Nanobody design against an iron-sulfur cluster assembly accessory protein

The target is an iron-sulfur cluster assembly accessory protein from Actinomycetes: MTDTLTHGLEITEAAKAELRRHIESADLSDLAEGEKLRLRVEVKVGGCAGFQYLPFVLTPELREDDLVKDFDGVEVVVDGMSAPFINGATFDFVDTFQKRSFEIDNPNSQGTCACGSSFN

The starting nanobody, numbered sequentially along its chain, is: QVQLQESGGGLVQAGGSLRLSCAASGSTGDFFWMDWDRQAPGKQRELVATIWWDGITNYADSVKGRFTISRDNAKNTVYLQMNSLKPEDTAVYYCNALVRVGPNRYQSYWGQGTQVTVSS

In silico complex, binder last:
Amino acid sequence: MTDTLTHGLEITEAAKAELRRHIESADLSDLAEGEKLRLRVEVKVGGCAGFQYLPFVLTPELREDDLVKDFDGVEVVVDGMSAPFINGATFDFVDTFQKRSFEIDNPNSQGTCACGSSFN
Amino acid sequence: QVQLQESGGGLVQAGGSLRLSCAASGSTGDFFWMDWDRQAPGKQRELVATIWWDGITNYADSVKGRFTISRDNAKNTVYLQMNSLKPEDTAVYYCNALVRVGPNRYQSYWGQGTQVTVSS
């Protein structure tokens, strides 16, 4: 696999392992033959921060402008419109006694807008 | 402030069934995924089941075929239907949710736990 036609989002070893666990244990009964689950990271443009992440999903869906990067069998898909916004970001998994979550660290983002958000 | 409240635990004989609920309050209602964990005395916490935003579900091998996770978005509630219960299912069950709390902010929350005791 070449690096041509791919995106710049990276994932940590912890995120890769956790995503693999979710994909391998997922109920695949509704997937068509040949379909596979991928992590989709997508943004929408807008708000005072300039962009917002949509909810992260595991999905078999592929769109015409999607860029797919393979991390040892864990595939991460980013649509063409989102790719510039997440270039250089890192997707991570945090697992502590008080917290278990996926997180994204994006040097292109300055955090939450002070005015809050009412986007739906 | 998001709050998660578990309910539905109790004492049940082996082979019986229970339905746990985890109700979320104080949120926009947008969660990325929710899981159920359990912790038996003297043991490490283990993941039991997960439901992702797009409805993909995952189960620990020890509960596959016996437990079902489901979601009611109108009530902001996630359920764990536990059938064919065994004494080894005895534990405190916790729900955890990753919830969108702002445009670029995602935060995990934990409930206080509900005790499930399965007698032989």

All structures and shifts in binding here are computed predictions, unconfirmed by measurement.

1. The first reference is the starting nanobody, which has no reliable pose and so no contacts to name. How does a mutant with T50H and D54L in CDR2 and N104F in CDR3 compare? Prediction: It binds more weakly. Its placement is also uncertain, so contacts cannot explain why.

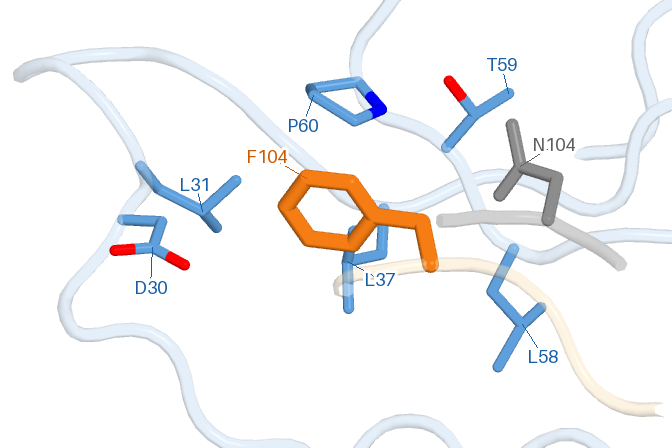
N104F near target L31, L37 and L58, with the old binder laid onto the new pose, the old side chain gray, the new orange and the target blue. Dashes in these pictures mark polar contacts in a single prediction; the text goes by what most predictions agree on, which may be fewer bonds.

2. Would a mutant with N58E in CDR2 and P103T in CDR3 outcompete the reference? Prediction: No, it would plausibly lose. It adds a charge and removes a rigid proline, but with no settled pose neither can be blamed.

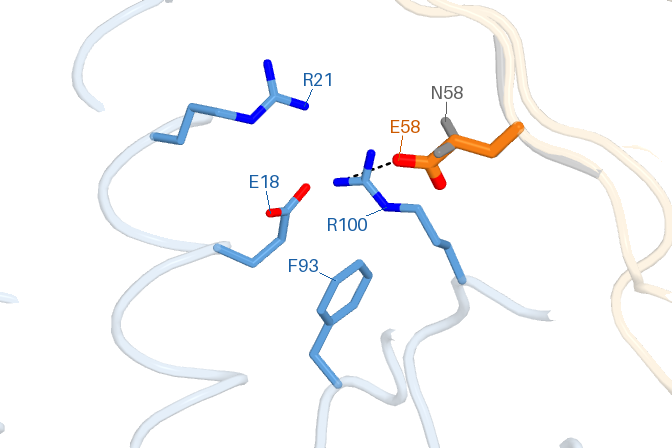
N58E near target E18, R21 and R100, with the old binder superposed on the new pose.

3. Should the mutant with D35A in CDR1 and N58Q in CDR2 be considered a downgrade? Prediction: Yes, a downgrade. Dropping an acid and lengthening an amide leaves the pose unresolved.

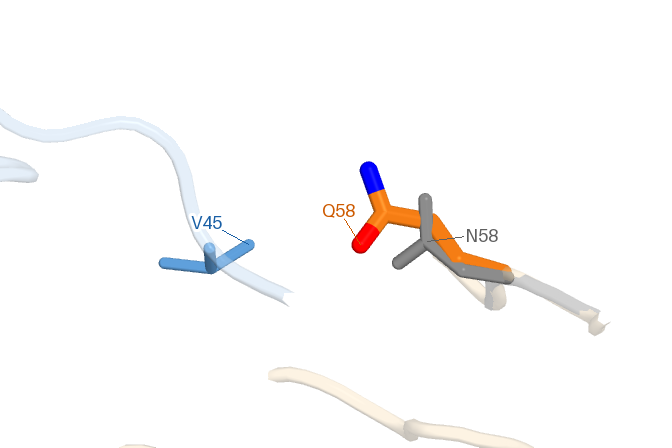
N58Q near target V45, with the old binder superposed on the new pose.

4. How does a mutant with F32Y in CDR1 and W52S in CDR2 bind? Prediction: More weakly than the reference. Losing tryptophan's broad ring may matter, though no dependable interface shows it.

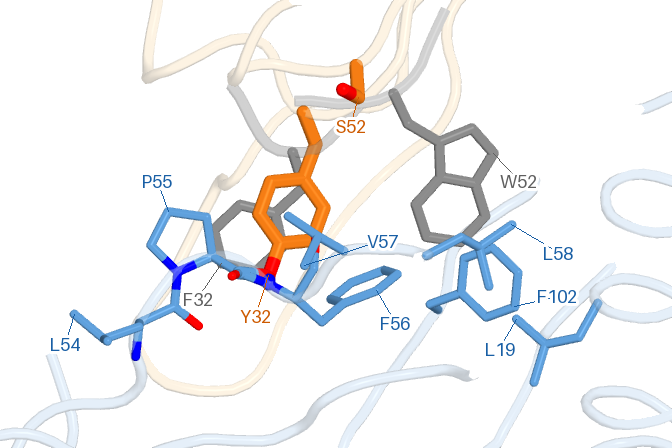
F32Y and W52S near target P55, F56, V57 and F102.

5. Would T50I and W53V in CDR2, with L98I in CDR3, outcompete the reference? Prediction: No, this mutant would probably lose. These branched hydrophobic side chains bring no clear pose either.

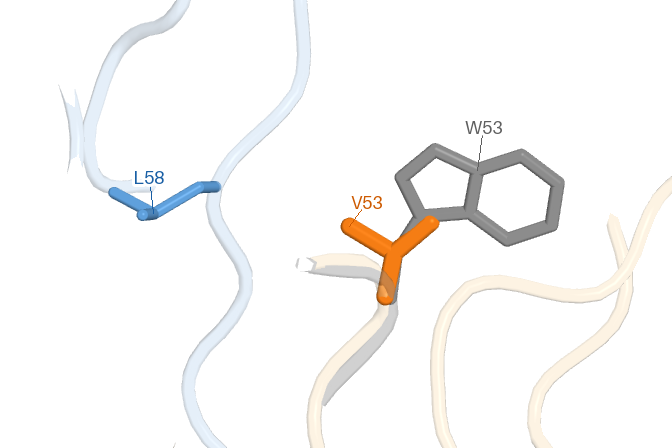
W53V near target L58, with the old binder superposed on the new pose.

6. Is the mutant with F32H in CDR1 and R100G in CDR3 a downgrade? Prediction: No, essentially a lateral move, and the reference stays. With both poses uncertain, the tie says little about these positions.

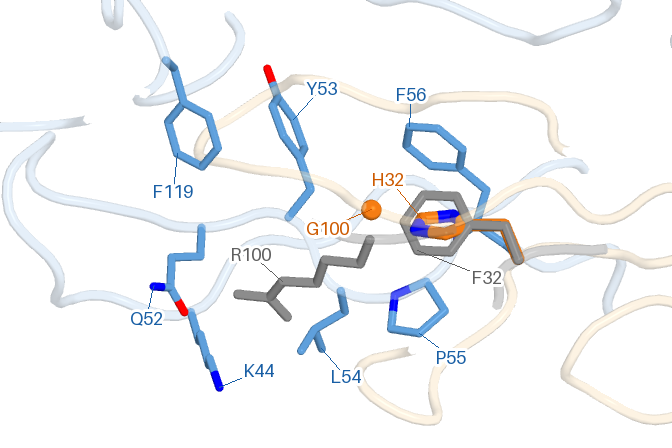
F32H and R100G near target Q52, Y53, P55 and F56.

7. How does a mutant pairing D54L and N58T in CDR2 compare? Prediction: It binds far more tightly and becomes the reference. A well-defined pose appears, with binder L54 against target V57, while binder T58 hydrogen-bonds to target H22 and rests against H22 and A26. Leucine probably suits valine better than an acid does, and threonine offers both a hydroxyl and a methyl. D54L also appeared in the first mutant, so it is no guarantee of a gain.

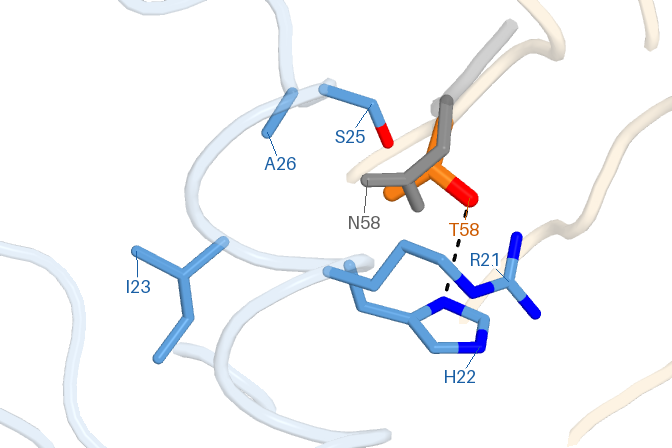
N58T near target H22, S25 and A26.

8. Binder T50 lies against target H22. Binder W52 hydrogen-bonds to that histidine and contacts it along with target F56, V57, L58 and F102. Would T50S with W52Y outcompete the reference? Prediction: No, it would lose badly. The pose becomes uncertain again. Tyrosine may be too small to span that hydrophobic patch, though threonine's lost methyl could also contribute.

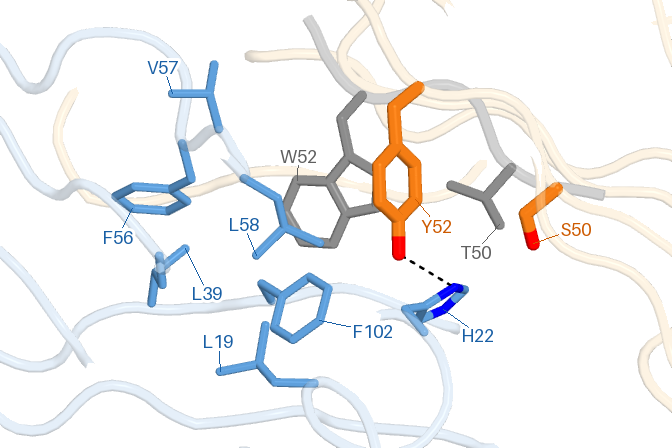
W52Y and T50S near target H22, F56, L58 and F102.

9. Binder W53 touches target P55 and V57. Binder Y106 touches target Y53, E103 and I104 and hydrogen-bonds to the I104 backbone. Is W53Y with Y106W a downgrade? Prediction: No, a large upgrade, and the new reference. Binder Y53 keeps the same partners. W106 meets target Y53, F56 and I104 and hydrogen-bonds to S101 and the F102 backbone. Binder D35 also gains a salt bridge to target R100, although a few contacts elsewhere go. The larger ring plausibly fits this aromatic surface better, but neither change is tested alone.

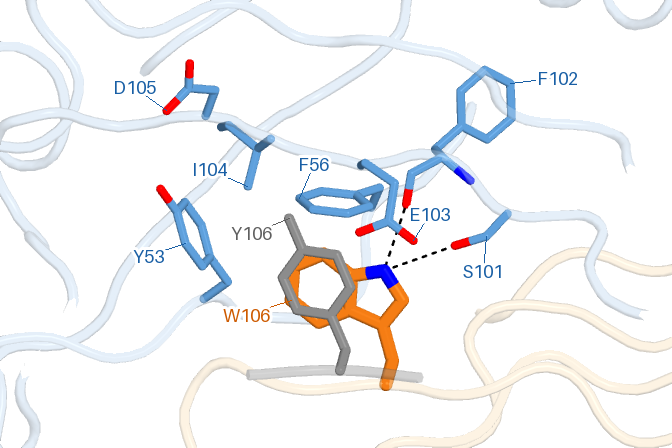
Y106W near target Y53, F56, S101, F102 and I104.

10. Binder L98 touches target S101, while binder Q107 has no lasting partner. How does L98M with Q107E compare? Prediction: It binds far more weakly. Yet M98 reaches target R100, S101 and F102, and E107 forms a salt bridge with target K99. Binder F32 loses target P55 and binder W52 loses F102, suggesting that the new contacts come at the expense of better ones.

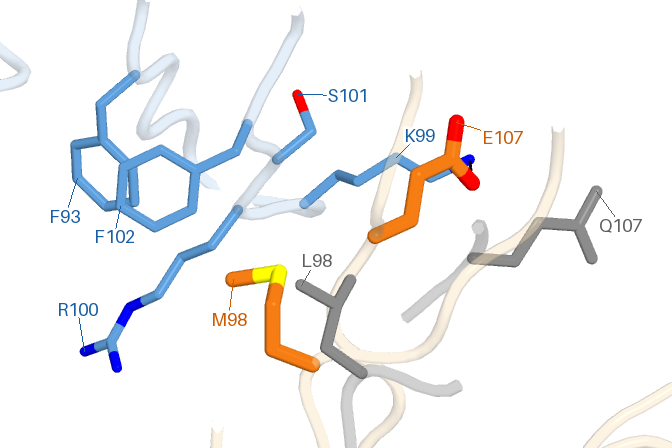
L98M and Q107E near target K99, R100, S101 and F102.

11. Binder D30 touches target P55. Binder T58 hydrogen-bonds to target H22 and touches H22, S25 and A26. Would D30L with T58S outcompete the reference? Prediction: No, it would plausibly lose. L30 finds no stable partner. S58 keeps the hydrogen bond but loses A26, as does binder K64. Threonine's methyl may help seat this edge, although the loss of P55 could matter too.

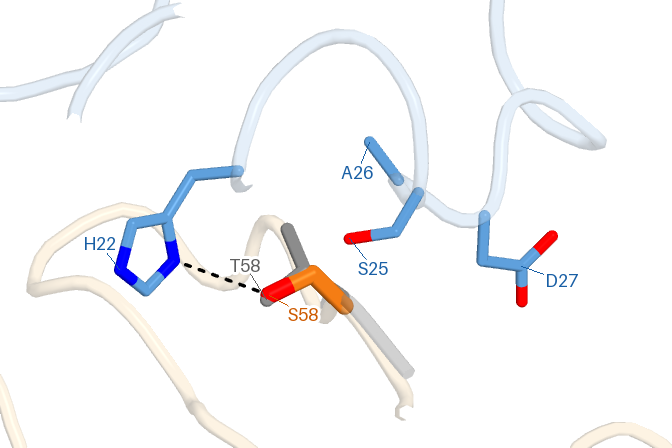
T58S near target H22, S25 and A26.

12. Binder L54 touches target V57, and binder V101 has no consistent contact. Binder S108 touches target K99 and hydrogen-bonds to the target's R100 backbone. Is the mutant with L54I, V101I and S108G a downgrade? Prediction: Yes, a large one. No trustworthy pose remains. Glycine may loosen CDR3, or isoleucine may fit poorly beside V57, but the causes cannot be separated.

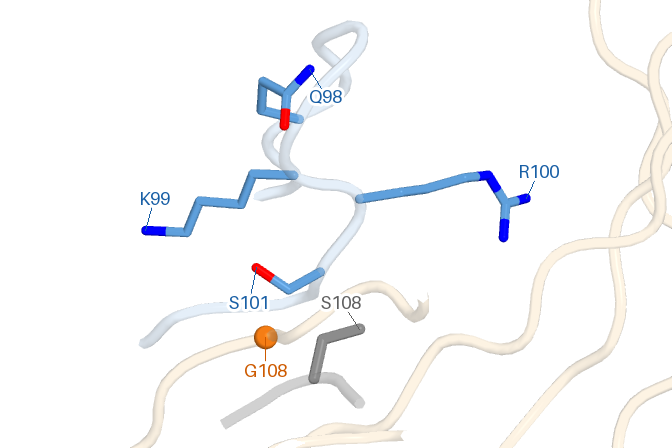
S108G near target Q98, K99, R100 and S101.

13. Binder W33 touches target R100, S101 and F102, binder L98 touches S101, and binder S108 meets K99 and the R100 backbone. How does the mutant with W33L, L98M and S108D bind? Prediction: More tightly, and it becomes the reference. L33 retains only F102, while M98 reaches F56, S101 and F102. D108 lies against target K99 and R100 and keeps the backbone hydrogen bond. An acid plausibly suits these basic neighbours. L98M also featured in mutant 10, so any benefit from it seems to depend on context.

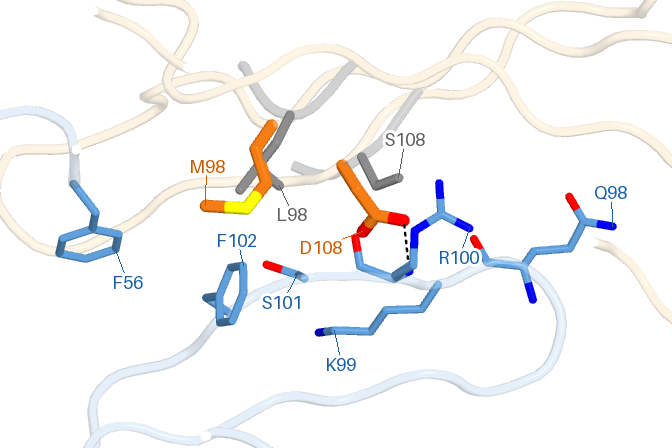
S108D and L98M near target F56, K99, R100 and F102.

14. Binder D35 forms a salt bridge with target R100, binder N96 grazes that arginine, and binder R105 has no regular partner. Would D35N, N96S and R105P together outcompete the reference? Prediction: No, they would probably lose. N35 only brushes the arginine, and S96 and P105 hold no contacts. Binder M98 loses target F56, and binder W106 loses E103 and its bond to F102. The missing charge is a likely cost, and proline may also distort CDR3.

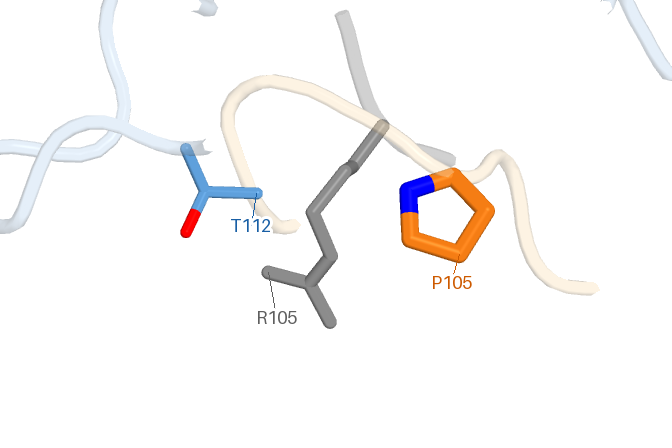
R105P near target T112.

15. Binder M98 touches target F56, S101 and F102. The binder's own R100 hydrogen-bonds to target Q52 and the target's Y53 backbone. Is M98L with R100V a downgrade? Prediction: No, roughly a lateral move, so the reference stays. L98 loses F56, V100 engages nothing steadily, and binder D30 leaves target P55. These contacts appear dispensable here, perhaps because exposed hydrogen bonds gain little over bonds to water.

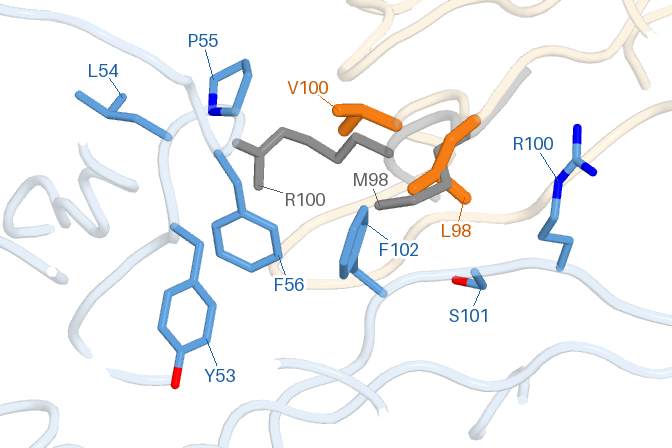
M98L and R100V near target Y53, F56, S101 and F102.

16. Binder F32 touches target P55 and F56, while binder D108 sits against target K99 and R100. How does F32W with D108Y compare? Prediction: It binds far more weakly. W32 keeps both partners. Y108 stays with target R100, bonding backbone to backbone, but trades K99 for F93. Binder W52 loses F102 and its hydrogen bond to H22, so the added bulk may shift the whole nanobody.

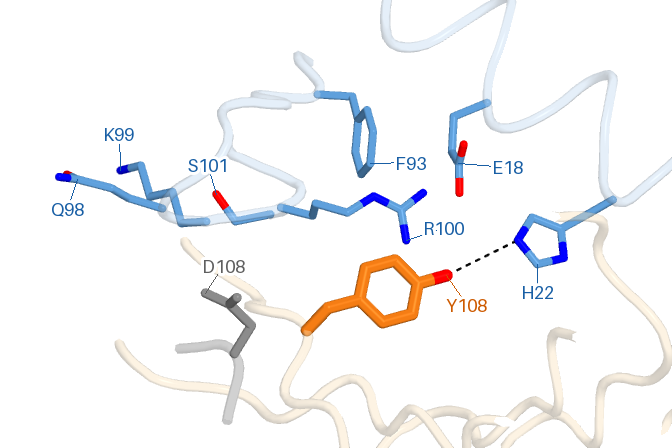
D108Y near target F93, K99 and R100.

17. Binder D30 touches target P55, and binder D108 touches target K99 and R100, bonding to the latter's backbone. Would D30V with D108L outcompete the reference? Prediction: No, it would lose by a wide margin. V30 keeps P55, but L108 loses K99 and the hydrogen bond, and binder M98 and W106 shed contacts too. Together with the previous mutant, this suggests that position 108 prefers a small polar side chain, though neither isolates it.

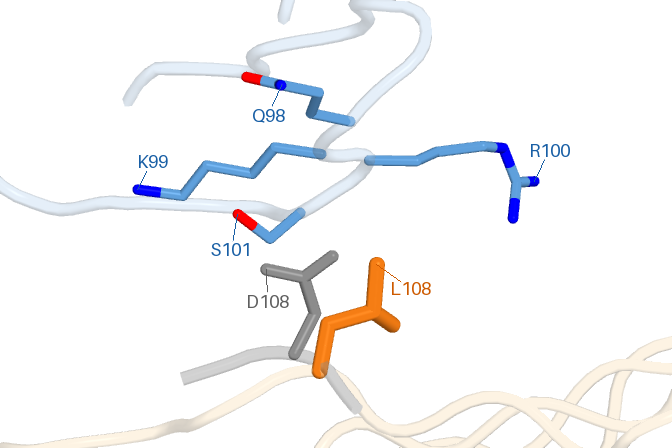
D108L near target Q98, K99, R100 and S101.

The best design is mutant 13, predicted to bind far better than the start. It carries W33L, W53Y, D54L, N58T, L98M, Y106W and S108D: QVQLQESGGGLVQAGGSLRLSCAASGSTGDFFLMDWDRQAPGKQRELVATIWYLGITTYADSVKGRFTISRDNAKNTVYLQMNSLKPEDTAVYYCNAMVRVGPNRWQDYWGQGTQVTVSS

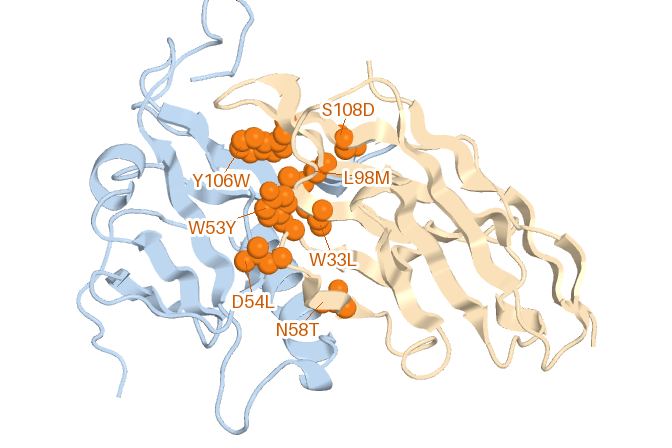
The final complex, with the target pale blue, the binder pale orange and side chains that differ from the start as orange spheres.

The predictions favor a binder that covers the target's hydrophobic stretch from P55 to L58, together with F102. Tryptophans at binder positions 52 and 106 make the broadest contacts, the first reaching target H22 and the second target Y53 and I104. Around them, the favored binder side chains are phenylalanine at 32, tyrosine at 53, leucine at 33 and 54, and methionine or leucine at 98.

At the edges, the models favor threonines at binder 50 and 58 beside target H22. Facing target R100, they favor acids: binder D35 and framework D37 form salt bridges with it, and D108 lies between it and K99.

The changes to avoid, with the caution that each came alongside others, are shrinking binder W52 or T58, neutralizing D35, making position 30 hydrophobic, and putting glycine or a bulky side chain at 108. A new salt bridge is no assurance of better predicted binding when the central packing slips.